# Reading the interface between a minibinder and a TetR regulator

The target is a TetR family transcriptional regulator from Streptomyces, and the binder is a helical protein of 66 residues. All structures and binding effects described here are predicted by computation, not measured at the bench.

Target sequence: MGATRTPRGRWIEEGLRALAAGGPEAVRVEALAQALGVSKGGFYGYFGSRGALLTEMLDTWEREVTEAVIELVESGGGDARARLDRLFTIVASYEEGPVVGVDADLAIRDWARRDESVAERLRRADSRRMEYLRSLFRAFCADEDDVEVRSLITFSLRIGSHFIAADHGGRSRAEVMELTRKWLLR

Starting binder sequence: DDDDRLRSLFDLMFIAIRMIFKDDDDEDDERKRRFAKRILLRLLRKNRDKNPIFAEFYEFFKKLFD

Predicted complex (target, then binder):
Amino acid sequence: MGATRTPRGRWIEEGLRALAAGGPEAVRVEALAQALGVSKGGFYGYFGSRGALLTEMLDTWEREVTEAVIELVESGGGDARARLDRLFTIVASYEEGPVVGVDADLAIRDWARRDESVAERLRRADSRRMEYLRSLFRAFCADEDDVEVRSLITFSLRIGSHFIAADHGGRSRAEVMELTRKWLLR
Amino acid sequence: DDDDRLRSLFDLMFIAIRMIFKDDDDEDDERKRRFAKRILLRLLRKNRDKNPIFAEFYEFFKKLFD
């Protein structure tokens, strides 16, 4: 009986962990089976191929970053500034760990440079994420130019902060990110 | 200020808990519950030095979701 969590889901989660750590080439059926303590045959009971797993991993990532995140933000209610603050707190929590989080997102962005179907998914996911940001900023920004600028800066900052290796002149990254949050929510 | 930030952390904690224990049979809701579990554990772990409740809840929910 399906009394435990779906075994299919455990393969997907372990695949996302591998993707986050080493890109698509790190997603190997034998290594995943070993990590899960099951046989390689168990994999083929759920997925027709490694490619099928990769597809479901991308589906899971896309739904999380465009649906699950938004639903968690919205379920707490509050005004647009409160929702933006909640979104920032969720994203900050998302940055830790090797399962679906920023490392998986960055790995998918790099993969998209070499794969048209992944690029299509990334474009779709980014468009949904930007539109959600616009919807929140629109509630208090002066005009559509302000909405677009704050949305783009917010999205770019979350991605870019993982690539910028510069120090902050004696301030921590967390301290600077708090300042930018206050600036963006003015 | 520190009070506002702590309130935001507690608010997210309770929102995540509510989503995890929502009485719902939908497969899409199971994925959302798994996401909420991940966010809850990460939130609690990251912030466990800020308030004893976060440390206590981290150990509790880590065992519960094991």

The starting design lays its first two helices against a mostly helical face of the target. From helix 1, L12, I15 and M19 gather around the target's L72, while R5 forms a salt bridge with the target's E178. From helix 2, F35 rests on the target's E64, A68, V69 and Y94, and I39 meets its L72 and Y94. The binder's K32, R34, R38 and R45 pair with target glutamates, and R42 reaches the target loop around E96.

Each variant is made from the current lead, the best design so far, and compared with it.

## 1. R5H/R45H

R5H/R45H scores level with the starting design, which remains the lead. The salt bridges to the target's E178 and E96 disappear, and neither histidine finds a lasting partner. Histidine is shorter than arginine and usually uncharged, so these bridges may be worth little, although removing R5 also relieves a possible repulsion from the target's R181.

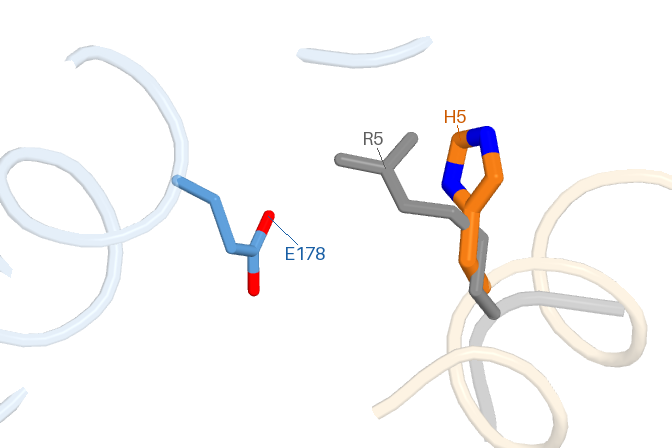
The binder's R5H beside the target's E178, with the old side chain gray, the new one orange and target residues blue. Each close-up shows one of several predicted models, with close polar atoms joined by dashes; only those that persist from model to model count as bonds in the text.

## 2. R18L

R18L is predicted to destabilize the complex and is dropped. The binder's arginine donates a hydrogen bond to the backbone of the target's S75, which leucine's side chain cannot do. That loss may matter, but the variant cannot be placed reliably on the target, so the cause is uncertain.

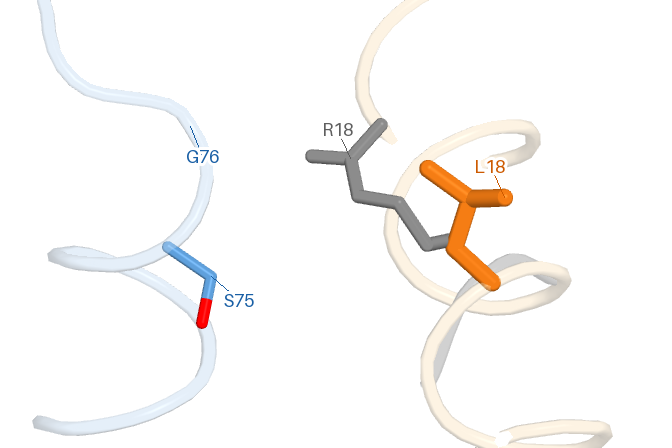
R18L with the target's S75 and G76.

## 3. R42N

R42N is computed to be favorable and becomes the current lead. Arginine lies against the target's S93 and E96 and hydrogen-bonds to the backbone of E96 and V100, whereas asparagine only grazes S93, E96 and G97. The contacts do not explain the gain, though a compact polar side chain may be easier to accommodate beside this loop.

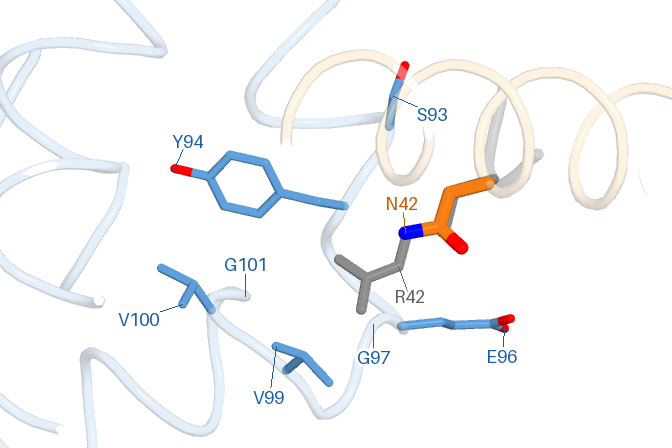
R42N with target residues including S93, E96, G97 and V100.

## 4. F35Q/N42R

F35Q/N42R ranks far worse than the current lead and is discarded. The binder's F35 sits among the target's E64, A68, V69, L72, I90 and Y94, a largely nonpolar patch that should suit polar glutamine poorly. However, the variant has no trustworthy binding geometry, and it also undoes the previous gain at position 42, so the damage cannot be assigned to one substitution.

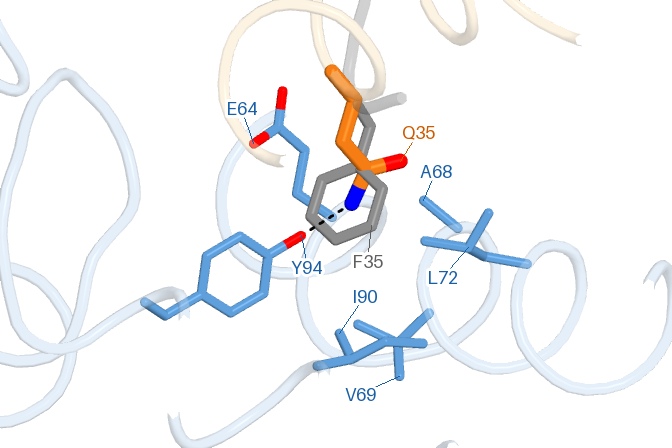
F35Q with the target's E64, A68, V69, L72, I90 and Y94.

## 5. L9Y/R38Q

L9Y/R38Q is predicted to stabilize the complex, and both substitutions are carried forward. On helix 1, tyrosine rests against the target's T89, which leucine scarcely reaches. On helix 2, glutamine keeps arginine's contact with the target's V99 and trades the salt bridge to E64 for a hydrogen bond to the V100 backbone. The binder's R31 takes over the pairing with E64. Either substitution could supply the gain.

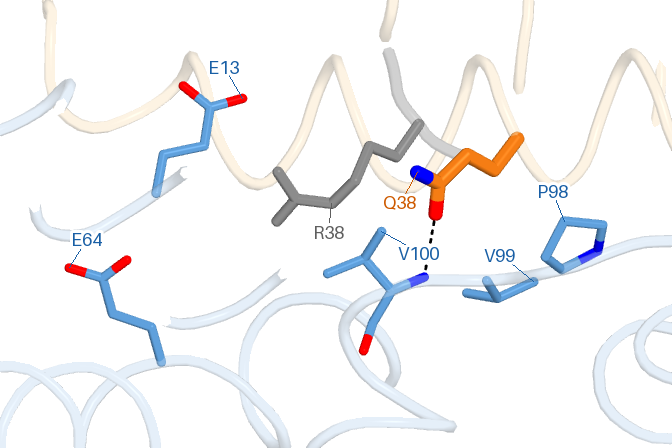
R38Q with target residues including E64, V99 and V100.

## 6. R34S/N42R

R34S/N42R scores below the current lead and is set aside. Serine gives up the salt bridge to the target's E13. In the current lead, the binder's N42 hydrogen-bonds to the backbone of the target's S93 and G97, and arginine bonds to G97 and P98 instead. Since asparagine has already outranked arginine here, the reversal is a plausible cause, though serine may contribute.

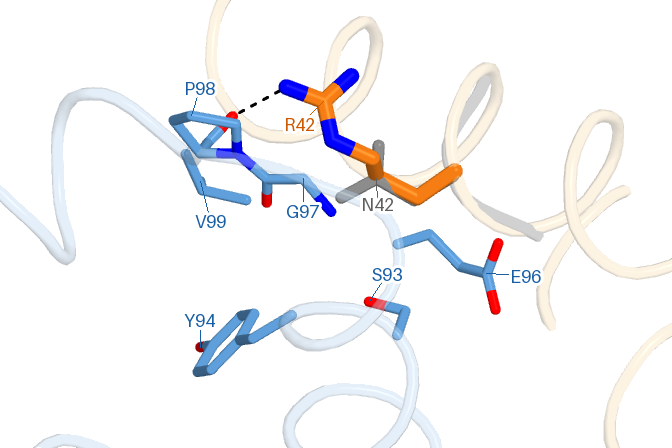
N42R with target residues including S93, E96, G97 and P98.

## 7. I20E/K32M

I20E/K32M is computed to be unfavorable, so the lead is unchanged. Methionine at binder position 32 keeps contact with the target's A68 and E71 and adds L72, but loses the salt bridge to E71. The binder also shifts on the target. Position 20 has no stable target contact in either form, so any effect of the glutamate is probably indirect, perhaps through the binder's own packing.

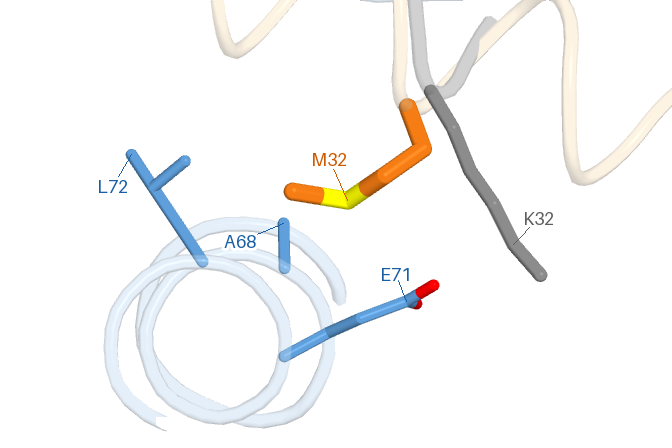
K32M with the target's A68, E71 and L72, with the old binder overlaid on the new pose.

## 8. R34K/I39F

R34K/I39F is predicted to destabilize the complex severely and is not kept. Lysine preserves the salt bridge to the target's E13. Phenylalanine at binder position 39 still meets the target's L72 but touches I90 in place of Y94, while the binder's L12 loses its hold on L72. A bulky ring may crowd this shared surface, although the pair does not isolate that effect.

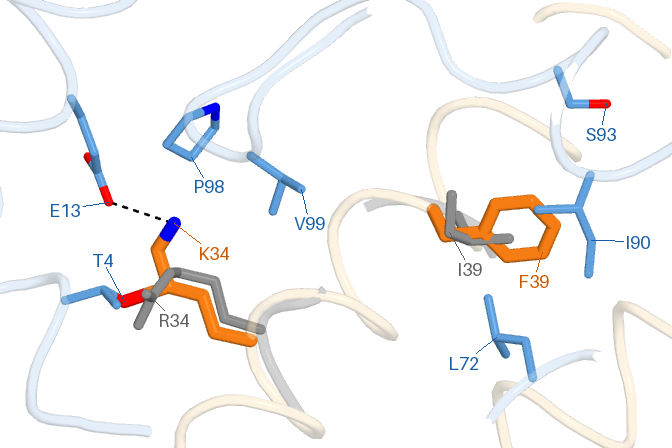
I39F and R34K with target residues including E13, L72 and I90, with the old binder overlaid on the new pose.

## 9. F35M

F35M on its own scores far below the current lead and is rejected. Methionine keeps contact with the target's A68, L72 and Y94 but loses V69 and V99, and the binder's L12 again parts from L72. Both side chains are hydrophobic, so shape is the likely difference: a broad, rigid ring seems to fill this site better than a thin, flexible chain.

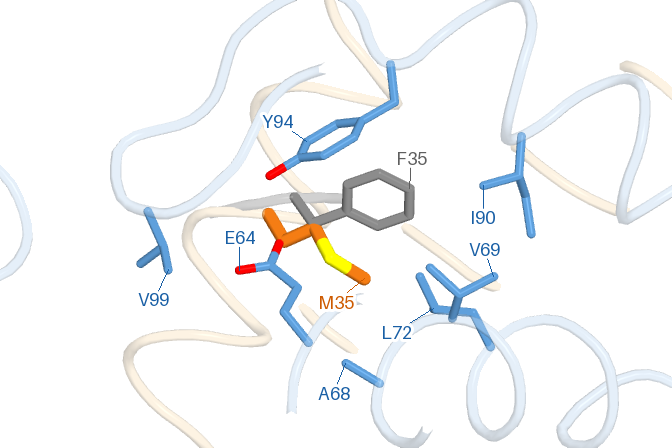
F35M with target residues including A68, V69, L72, Y94 and V99.

## 10. I15T/R34D

I15T/R34D ranks better and takes over as the current lead. Threonine keeps isoleucine's contacts with the target's G76 and R86 and adds L72 and S75, while the binder's D11 gains a salt bridge to R86. A small polar side chain may suit this partly polar spot.

Aspartate at binder position 34 escapes a like-charge approach to the target's R17, but replaces the salt bridge to E13 with a potential repulsion. That bridge is evidently dispensable here, although neither substitution can be credited alone.

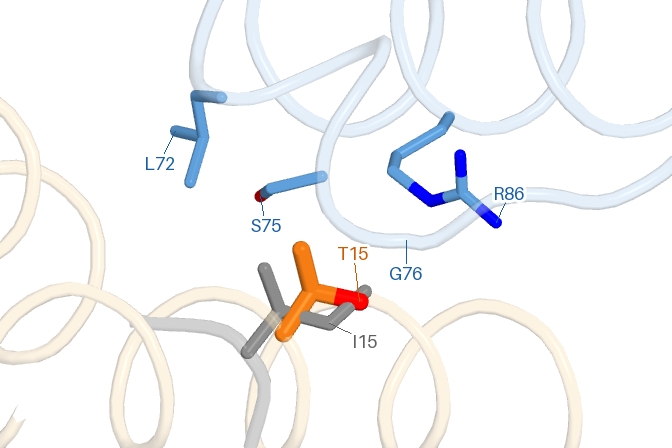
I15T with the target's L72, S75, G76 and R86.

## 11. F35M/N42E

F35M/N42E is computed to be strongly unfavorable and goes no further. Methionine loses the ring's contacts with the target's I90, Y94 and V99. Glutamate gives up asparagine's backbone hydrogen bonds and brings negative charge near the target's E96. F35M alone already carries a large predicted penalty, so the glutamate's share is unclear.

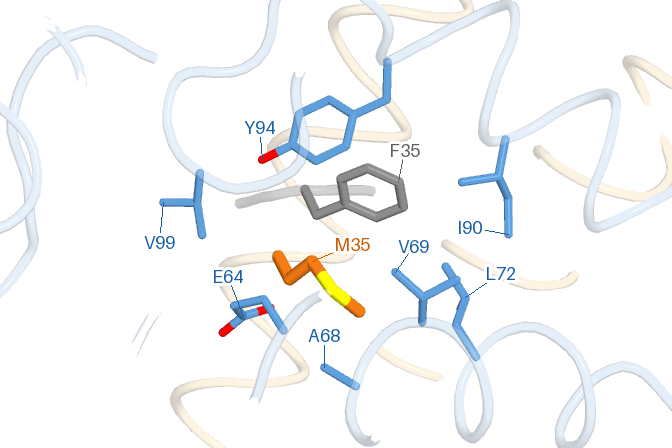
F35M with target residues including V69, L72, I90, Y94 and V99.

## 12. Q38R/I39V

Q38R/I39V scores above the current lead and replaces it. The restored arginine regains its salt bridge to the target's E64 and lies against A3 and V99. Valine keeps isoleucine's contacts with the target's L72, I90 and Y94 using less bulk. The binder shifts, and its T15 gains a hydrogen bond to the target's R86.

Trimming position 39 may let the helices settle, but the arginine could also help. Both directions of the swap at position 38 appear in improved pairs, so its preference is unresolved.

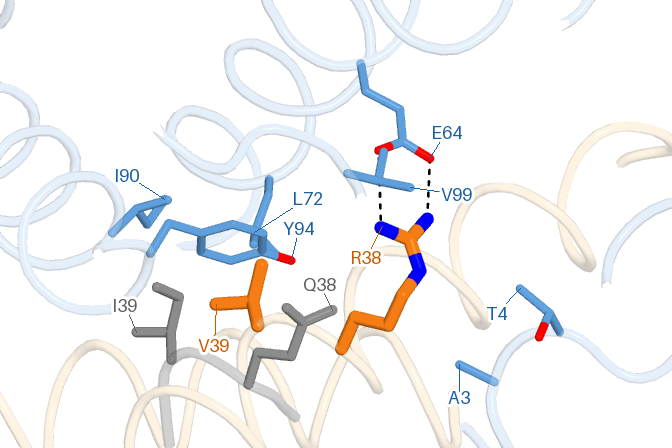
I39V and Q38R with target residues including E64, L72, I90, Y94 and V99, with the old binder overlaid on the new pose.

## 13. K32L

K32L leaves the predicted stability essentially unchanged and is not adopted. Leucine loses the salt bridge to the target's E71 but still leans on that residue and also touches A68. Either the bridge contributes little or the added packing offsets it. This suggests that losing the same bridge does not by itself explain the I20E/K32M result.

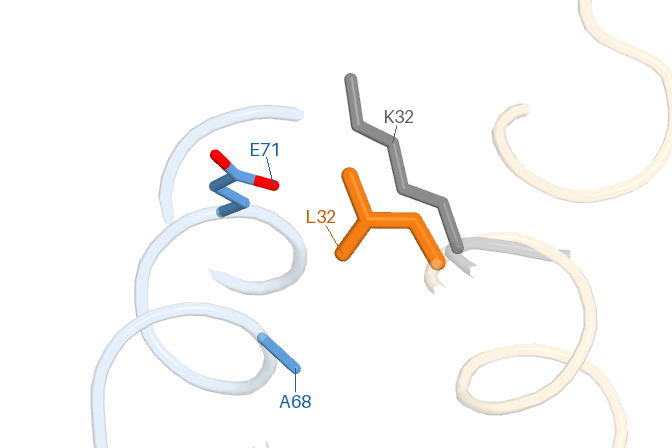
K32L with the target's A68 and E71.

## 14. N47L/D66L

N47L/D66L ranks about even with the current lead, which stays in place. Binder position 47 lies on helix 2 and position 66 at the chain's end, and neither holds a target contact before or after. The added hydrophobic surface appears to have nothing on the target to bury against.

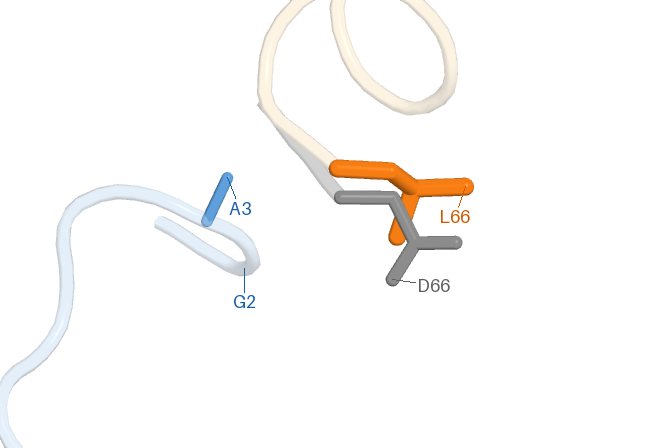
D66L with the target's G2 and A3.

## 15. M19V/L64R

M19V/L64R makes no clear difference to the score, and the lead stands. Valine only brushes the target's L72 and S75, where methionine sits against L72. Binder position 64, on helix 3, makes no lasting target contact with either side chain. Close packing from position 19 therefore seems optional in this design.

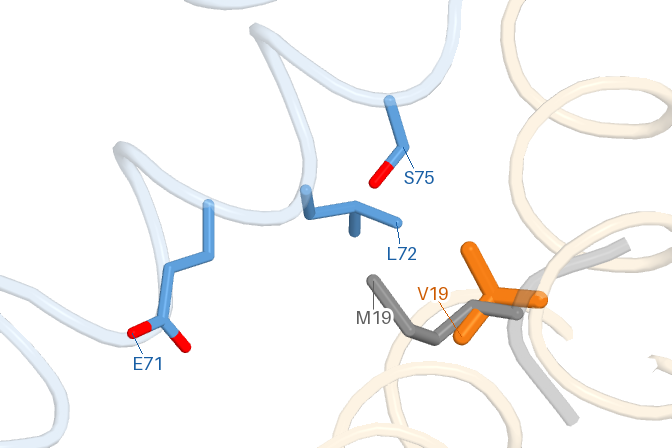
M19V with the target's E71, L72 and S75.

## The resulting design

The best design is variant 12, which ranks far better than the start and has a confidently predicted interface. It carries L9Y/I15T/R34D/I39V/R42N, with position 38 back at its original arginine.

Final binder sequence: DDDDRLRSYFDLMFTAIRMIFKDDDDEDDERKRDFAKRVLLNLLRKNRDKNPIFAEFYEFFKKLFD

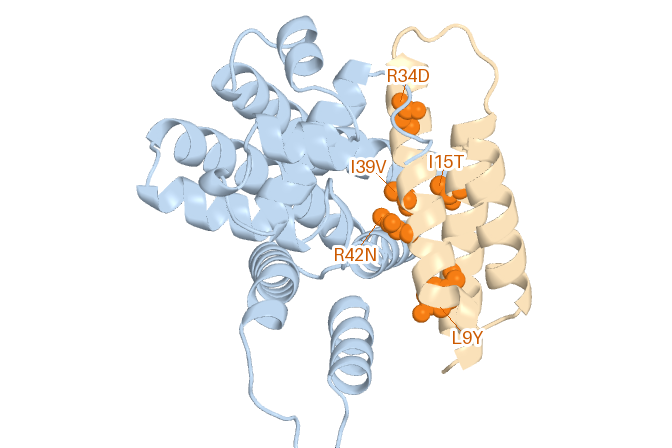
The whole final complex, with the target pale blue, the binder pale orange and side chains that differ from the start as orange spheres.

## What this target wants from a binder

The predictions favor a closely fitted hydrophobic center on the target's A68, V69, L72, I90 and Y94. The clearest requirement is phenylalanine at binder position 35, where even methionine is costly. Beside it, position 39 appears to suit a compact branched residue such as valine, while L12 covers the target's T89 and I90.

Around that center, the predictions favor asparagine over arginine at binder position 42, next to the target's S93, and arginine over leucine at 18. With less certainty, since they arrive in pairs, they support tyrosine at 9 against the target's T89 and threonine at 15, which joins D11 in engaging the target's R86. Position 38 accommodates arginine or glutamine, and the salt bridges from binder positions 5, 32, 34 and 45 appear replaceable.

The changes to avoid, on these predictions, are removing the ring at binder position 35 and, more tentatively, adding bulk at 39 or a long charged side chain at 42. Extra hydrophobic residues away from the interface bring no computed benefit.